Interviewer: What chemical problem does this site pose for a binder?

Designer: The target, a VOC family protein from Actinomycetota, presents strands bearing nonpolar and aromatic side chains among many charged ones, especially arginines. Our nanobody has to cover greasy surface while accommodating those charges. All structures and outcomes here are computed, with no measured affinities behind them.

Interviewer: The target sequence is: MRVELRALRLADPPERWEALGFDVSDASCDLGGVRLQLGARGSGITGWTLSGIAVGTREIDGLETEVAGEVSPPEAATHPNGALAVDHVVVTTPDFERTATALDVAGMSLRRVVERRDGGRMGFRRLGPAILELVETKDGPSGPARFWGLVVVVDDLHALAGRLGEQLASIRDAVQPGRRIATLRASAGLGEAVAFISPERH

The starting nanobody is: EVQLVESGGGLVQTGGSLRLSCTASGSISDFNYMGWYRQVPGTQYELVAGIFSNGSTDYEDSVKGRFTISRDNAKNTLYLQMNSLKPEDTGMYYCAGLYLGSEDDSWGQGTQVTVSS

A model of the two together, with the target as the first chain:
Amino acid sequence: MRVELRALRLADPPERWEALGFDVSDASCDLGGVRLQLGARGSGITGWTLSGIAVGTREIDGLETEVAGEVSPPEAATHPNGALAVDHVVVTTPDFERTATALDVAGMSLRRVVERRDGGRMGFRRLGPAILELVETKDGPSGPARFWGLVVVVDDLHALAGRLGEQLASIRDAVQPGRRIATLRASAGLGEAVAFISPERH
Amino acid sequence: EVQLVESGGGLVQTGGSLRLSCTASGSISDFNYMGWYRQVPGTQYELVAGIFSNGSTDYEDSVKGRFTISRDNAKNTLYLQMNSLKPEDTGMYYCAGLYLGSEDDSWGQGTQVTVSS
């Protein structure tokens, strides 16, 4: 059974996501089979919901985890800002091997690992509609894995730039050939890092 | 692509201070994380201090309390204030910017810091 990302819990107030042009209903924002559950207590991304993992799983190396029961995937939602899907959820860890092992035990073996210039590693695993990206924080303090942010696919990144103005950083080439990406600036007031990426070739 | 240029390195006596600057050709608010790294030739890079876009900071244990990372988005500049310098702080200091969801990063050319006895 394949492990899939079903939801992310975010502490951001729903109105901040609405202000960025997302369609929000009942404190939820649906992005291509992943539900963002807004208004959670805490800061940033506070947890995730996975299907295809062992019932009763409560955490994976400190990442607060819920197991999806028998629930329908979110319907595709139309967003005024053109958002389509979650492309990546990004997790940091001070101990790459420990976190990678915990993910493997949960059925989420990393499929690709690369090394950055600083010797830190990045690992990747598809979780249904989205990709898990694990980033090693070399020389950071000991501690659990933590959610850093997410990358959202948007149908027209230039139109988004027009809508968001100064809240969106300059559009640049993504590492994937043919894709473009832009960072959402901290001035947008979200508690987690967010970036917007153009679709894969369409 | 954003270019990063470090300045402010030099020779300083033990116990002295230096302030490093890293000026970007574009907006530093485009990066989700920026950091100062140091290297003695033939060794691995070592993160010295980093700052997330939300203002959270990380420091290597040996510099905690002596070094302070900060940024000025209006001037597109990242700073490292280095106080109480020790000979073991000697090295080439690099400014780097990282993006969420990208394998690429931007690195400067480095600025030399030399701390004499």
């Amino acid at each position: 059974m394949r492990v899939e990302l079903r939801a992310l819990r975010l502490a951001d107030p729903p109105e901040r996501w609405e202000a960025l042009g997302f369609d929000v209903s009942d404190a939820s924002c649906d992005l291509g089979g992943v539900r963002l559950q807004l208004g959670a207590r805490g800061s940033g991304i506070t947890g995730w919901t996975l299907s295809g993992i062992a019932v009763g799983t409560r955490e994976i190396d400190g990442l607060e985890t819920e197991v999806a029961g028998e629930v329908s995937p979110p319907e595709a939602a139309t967003h005024p800002n053109g958002a389509l899907a979650v492309d990546h959820v990004v997790v940091t860890t001070p101990d790459f091997e420990r976190t990678a092992t915990a993910l493997d035990v949960a059925g989420m073996s990393l499929r690709r690992v690369v090394e950055r210039r600083d010797g830190g590693r990045m690992g990747f695993r598809r979780l249904g509609p989205a990709i898990l990206e694990l980033v090693e924080t070399k020389d950071g303090p000991s501690g659990p894995a933590r959610f850093w942010g997410l990358v959202v696919v948007v149908d027209d990144l230039h139109a988004l730039a027009g809508r968001l103005g100064e809240q969106l950083a300059s559009i640049r080439d993504a590492v994937q050939p043919g894709r473009r990406i832009a960072t959402l600036r901290a001035s947008a007031g979200l508690g987690e890092a967010v970036a917007f990426i153009s679709p894969e070739r369409h | 692509e954003v270019q990063l240029v470090e300045s402010g390195g030099g020779l300083v006596q033990t116990g002295g201070s230096l302030r490093l600057s890293c000026t970007a050709s574009g907006s530093i608010s485009d990066f989700n994380y920026m950091g100062w790294y140091r290297q003695v030739p033939g060794t691995q890079y070592e993160l010295v201090a980093g700052i997330f876009s939300n203002g959270s900071t990380d420091y290597e244990d040996s510099v905690k309390g002596r070094f302070t990372i900060s940024r000025d988005n209006a001037k597109n500049t990242l700073y490292l204030q280095m106080n109480s310098l020790k000979p073991e702080d000697t090295g080439m200091y690099y400014c780097a910017g990282l993006y969420l969801g990208s394998e690429d990063d931007s690195w400067g050319q480095g600025t030399q810091v030399t701390v004499s006895s």

Numbering is sequential along each chain, without an antibody scheme, and substitutions always belong to the binder. First come p.Ser53Asp in CDR2 and p.Gly101Ile in CDR3. The serine grazes target Ala186, and the glycine target Val90, Glu133 and Val151. Does the pair improve binding?

Designer: No, predicted binding is worse. No reliable pose emerges to explain why, and the start remains our working design.

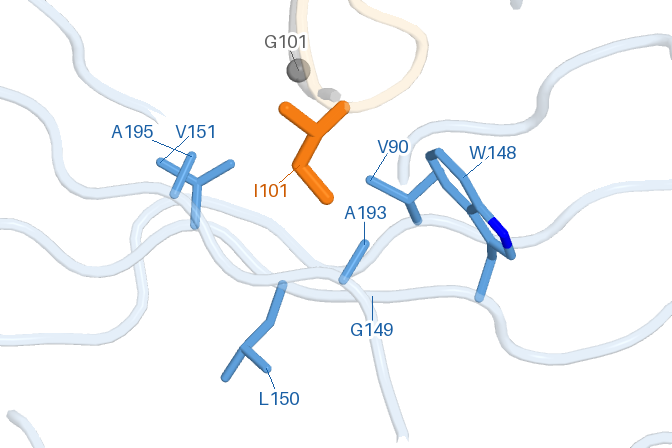
The p.Gly101Ile site near target Val90, Trp148 and Val151, with the old side chain gray, the new orange and target residues blue. Each close-up shows one of several predicted models, with close polar atoms joined by dashes; the text counts only contacts that most of the models share.

Interviewer: In CDR1, Ser29 hydrogen-bonds to target Arg185 and rests against it. Does binding go down with p.Ser29Ala?

Designer: No, it is predicted to stay about level, so we keep serine. Alanine retains the packing without the hydrogen bond, suggesting that bond contributes little.

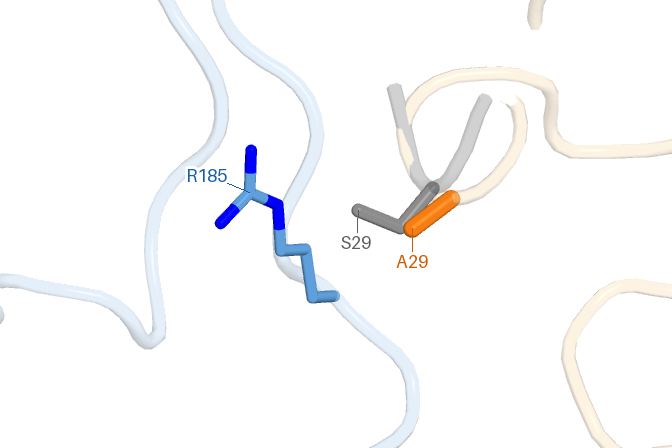
The p.Ser29Ala site beside target Arg185.

Interviewer: How does p.Gly101Ser, at that loosely contacting glycine, compare with the working design?

Designer: It outperforms it in the predictions and is carried forward. The serine only brushes target His88, Glu133 and Ile181, but binder Ser102 gains a backbone hydrogen bond to that glutamate. Replacing flexible glycine may steady the loop.

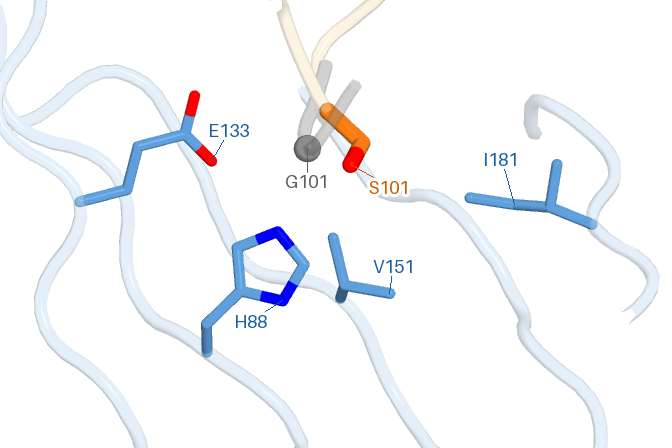
The p.Gly101Ser site with target His88, Glu133 and Ile181.

Interviewer: Binder Tyr33 lies against target Trp148, while binder Ser102, besides its new bond, contacts target Met122 and Val135. Do p.Tyr33Val and p.Ser102Asp leave affinity intact?

Designer: No, predicted affinity drops sharply, and the pose is uncertain. Lost aromatic packing or an acid near target Glu133 could be responsible, but the pair cannot separate them.

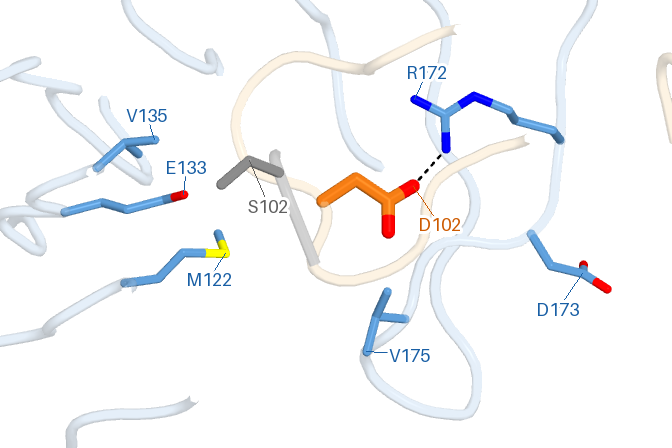
The p.Ser102Asp site with target Met122, Glu133 and Val135.

Interviewer: Binder Ser53 and Ser101 make only glancing contacts. Do p.Ser53His and p.Ser101Glu strengthen binding?

Designer: No, modelled binding is worse. Histidine reaches the backbone of target Glu192 and Ala193, and glutamate that of target Val175. However, binder Tyr37 loses its hydrogen bond to target Asp118, and some packing disappears elsewhere. The local gains may cost overall fit.

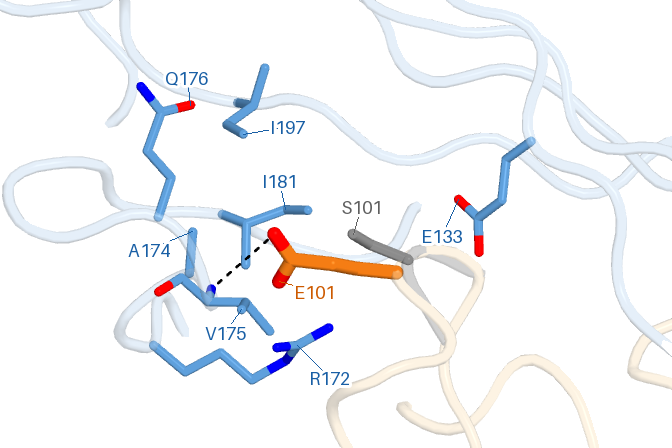
The p.Ser101Glu site with target Ala174, Val175 and Ile181.

Interviewer: Does binding fall with p.Ser102Asp alone, replacing the serine against target Met122 and Val135?

Designer: Yes, predicted binding falls steeply. Aspartate makes only faint contacts, and binder Asp104 comes away from target Val175. In this loop, the added charge seems to lack a partner and may be repelled by target Glu133.

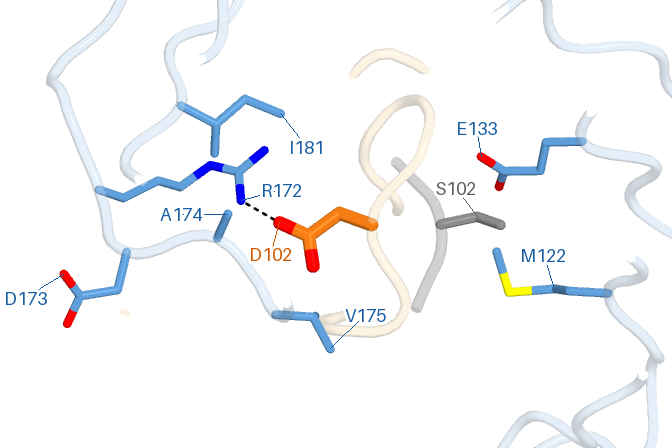
The p.Ser102Asp site with target Glu133, Ala174 and Val175.

Interviewer: Binder Phe52 contacts target Trp148, while binder Asp105 has no steady partner. How does p.Phe52Tyr with p.Asp105Phe compare?

Designer: It is predicted to beat the working design, and both substitutions stay. Tyrosine keeps the tryptophan contact, and phenylalanine settles against target Arg116. Binder Leu98 gains packing with target Met122 and Trp148, although binder Ser102 loses its backbone bond. Aromatic rings suit arginine's flat charged group, which may help, but neither substitution can claim the credit alone.

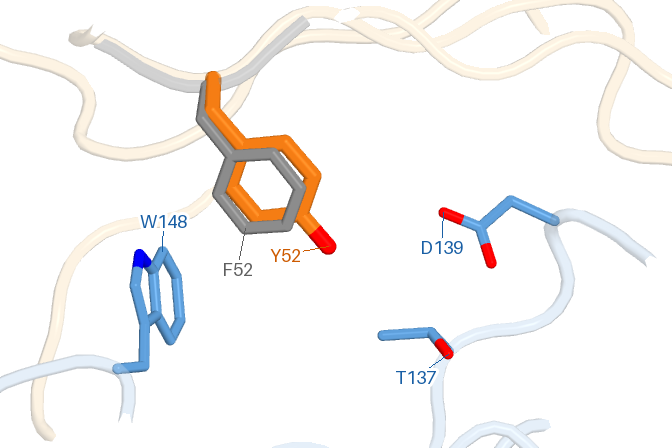
The p.Phe52Tyr site with target Thr137, Asp139 and Trp148.

Interviewer: Binder Leu100 nestles among target Val90, Trp148, Val151, Ala193, Val194 and Ala195. Does affinity survive p.Leu100Trp?

Designer: No, computed affinity plunges. There is no dependable pose, but tryptophan is plausibly too bulky for this nonpolar pocket.

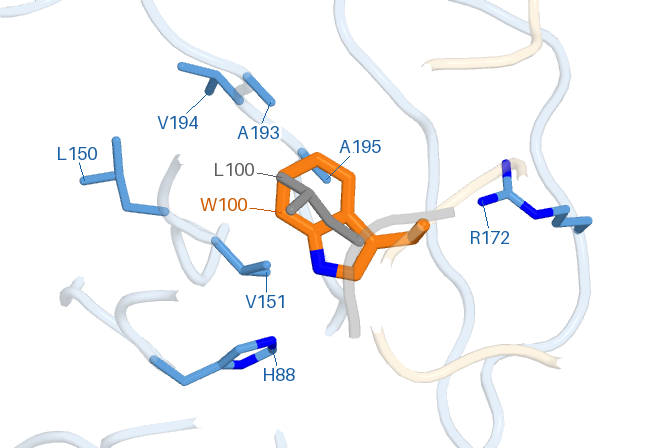
The p.Leu100Trp site with target Val151, Ala193 and Val194.

Interviewer: Binder Tyr99 leans on target Arg172. Binder Asp104 contacts target Arg116 and hydrogen-bonds to the backbone of target Arg117. Do p.Tyr99Arg and p.Asp104Gly improve binding?

Designer: No, it is predicted to be far worse. Glycine might remove an anchor and loosen the loop, but with two changes and no trustworthy pose, the cause is unresolved.

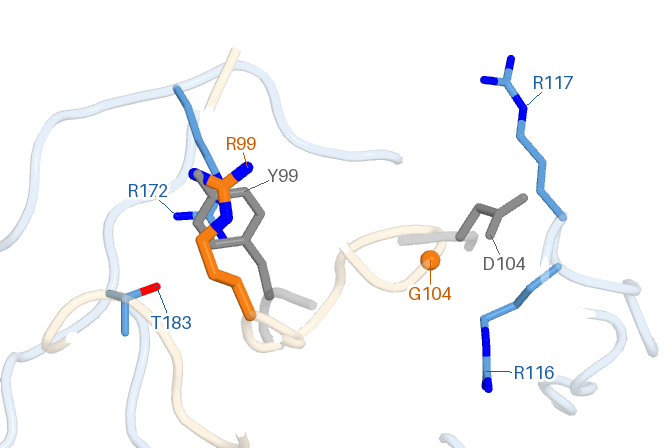
The p.Tyr99Arg and p.Asp104Gly sites with target Arg116, Arg117 and Arg172.

Interviewer: Binder Asp58 sits against the like-charged target Asp139, and binder Tyr33 still meets target Trp148. Does binding decline with p.Tyr33Phe and p.Asp58His?

Designer: Yes, greatly, in the predictions. Phenylalanine keeps the tryptophan contact and histidine hydrogen-bonds to the backbone of target Asp139, while binder Leu47 loses target Lys138. These contacts don't explain so large a drop.

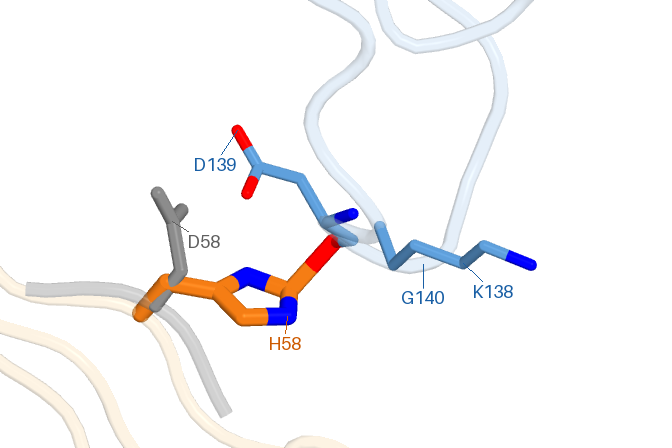
The p.Asp58His site with target Lys138, Asp139 and Gly140.

Interviewer: Binder Ser29 bonds to target Arg185, and binder Ser101 still just skims the surface. How does p.Ser29Ile with p.Ser101Tyr compare?

Designer: Its predicted affinity closely matches the working design, which we retain. Isoleucine hardly reaches the arginine, while tyrosine lies against target His88, Phe124, Val175, Ile181 and Ile197. A large ring apparently fits there, though gains and losses may cancel.

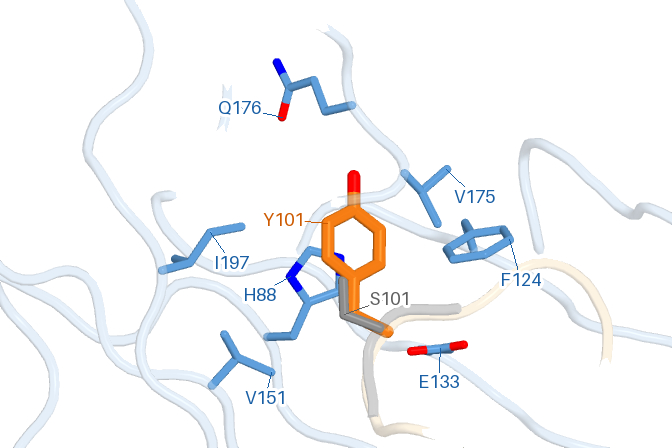
The p.Ser101Tyr site with target His88, Phe124 and Val175.

Interviewer: Binder Tyr99 rests on target Arg172, and binder Ser102 now only grazes target Met122, Glu133 and Val175. Do p.Tyr99Arg and p.Ser102Asp together leave affinity unchanged?

Designer: No, predicted affinity actually increases, and both join the working design. Aspartate forms a salt bridge with target Arg172, which also gains a hydrogen bond from the backbone of binder Leu100. The new arginine lies against that same target residue despite their like charges.

Each substitution appeared earlier in much poorer variants. Perhaps the acid offsets the repulsion between arginines, while the added positive charge makes the acid welcome. That remains an inference, since binder positions 52 and 105 have also changed since aspartate appeared alone.

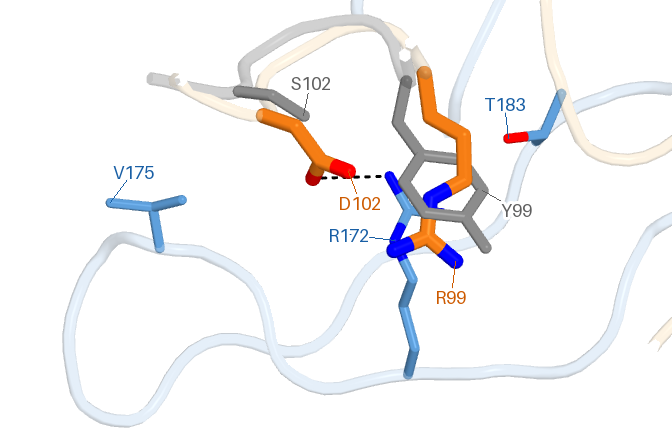
The p.Ser102Asp and p.Tyr99Arg sites with target Arg172, Val175 and Thr183.

Interviewer: With binder Asp102 in that bridge and binder Phe105 against target Arg116, do p.Asp102Ser and p.Phe105Leu raise affinity?

Designer: No, modelled binding is much worse. Leucine contacts target Arg116 and Asp118, but the salt bridge and the backbone bond to target Arg172 both vanish. Uncompensated repulsion from binder Arg99 is plausible, though losing the ring may also matter.

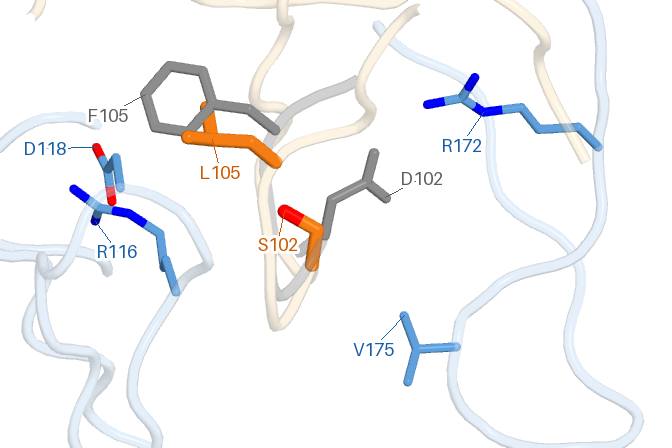
The p.Asp102Ser and p.Phe105Leu sites with target Arg116, Asp118 and Arg172.

Interviewer: Binder Leu100 still occupies its nonpolar pocket. Does binding go down with p.Leu100Asn?

Designer: Yes, it is predicted to fall heavily, with no convincing pose. Asparagine is close to leucine in size, so burying its polar amide is the likely cost.

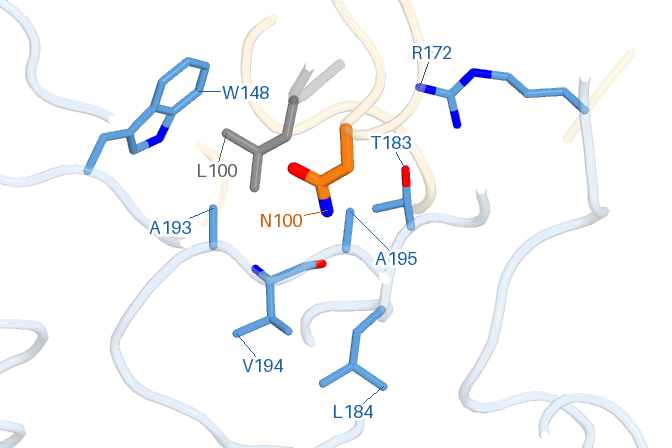
The p.Leu100Asn variant laid onto the earlier design's pose, with target Trp148, Ala193 and Val194.

Interviewer: Binder Asn32 contacts target Trp148 and Ala193, and binder Arg99 adjoins target Arg172. How does p.Asn32Asp with p.Arg99Lys compare?

Designer: It falls far short of the working design in predicted affinity. Both new residues keep those contacts, and the framework gains hydrogen bonds. Yet binder Ser29 loses target Arg185, and binder Asp30 loses its backbone bond to target Thr183. CDR1 may shift, through either substitution.

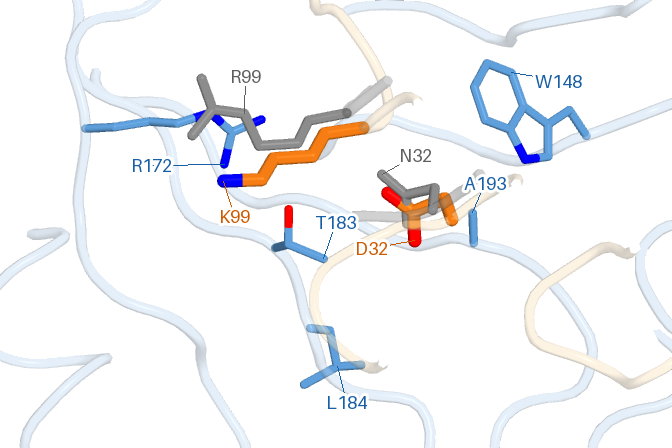
The p.Asn32Asp and p.Arg99Lys sites with target Trp148, Arg172 and Ala193.

Interviewer: Binder Asp58 remains beside target Asp139, and binder Asp104 holds target Arg116 and Arg117. Do p.Asp58Ile and p.Asp104Gly preserve affinity?

Designer: No, computed affinity drops a long way. Isoleucine finds no steady partner, glycine scarcely reaches target Arg116, and binder Tyr33 and Tyr37 lose interactions too. Both variants with this glycine fare badly, suggesting binder Asp104 is an anchor, although neither isolates it.

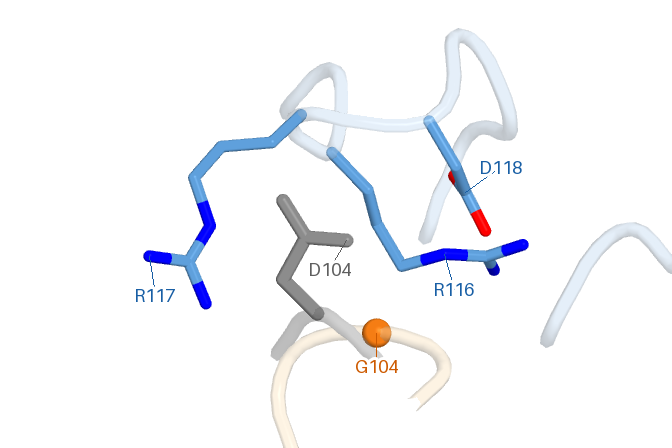
The p.Asp104Gly site with target Arg116, Arg117 and Asp118.

Interviewer: Which design is best overall?

Designer: The one carrying p.Phe52Tyr, p.Tyr99Arg, p.Gly101Ser, p.Ser102Asp and p.Asp105Phe. It is predicted to bind far better than the start, with a confidently modelled interface.

Its sequence is: EVQLVESGGGLVQTGGSLRLSCTASGSISDFNYMGWYRQVPGTQYELVAGIYSNGSTDYEDSVKGRFTISRDNAKNTLYLQMNSLKPEDTGMYYCAGLRLSDEDFSWGQGTQVTVSS

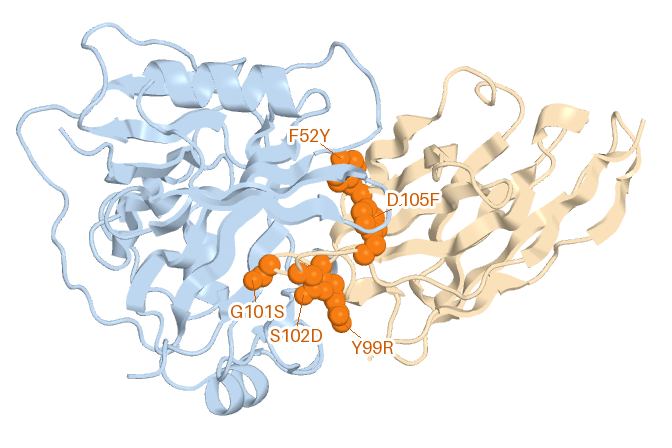
The whole final complex, target pale blue and binder pale orange, with side chains that differ from the start as orange spheres.

Interviewer: What does this target want from a binder?

Designer: The predictions favor a medium-sized nonpolar side chain, binder Leu100, in the pocket, with binder Tyr33, Tyr52 and Leu98 around target Trp148. They favor acids facing arginines: binder Asp30, Asp102 and Glu103 pair with target Arg185, Arg172 and Arg112, respectively. Binder Asp104 and Phe105, with framework Tyr37, Tyr45 and Trp107, hold the target stretch from Arg116 to Asp118. Serine is preferred over glycine at binder position 101, while position 29 is tolerant.

In the binder, they argue against tryptophan or asparagine at 100 and against separating Arg99 from Asp102. More tentatively, because the evidence comes from paired substitutions, they discourage glycine at 104 and changes at 32, 33, 53 or 58.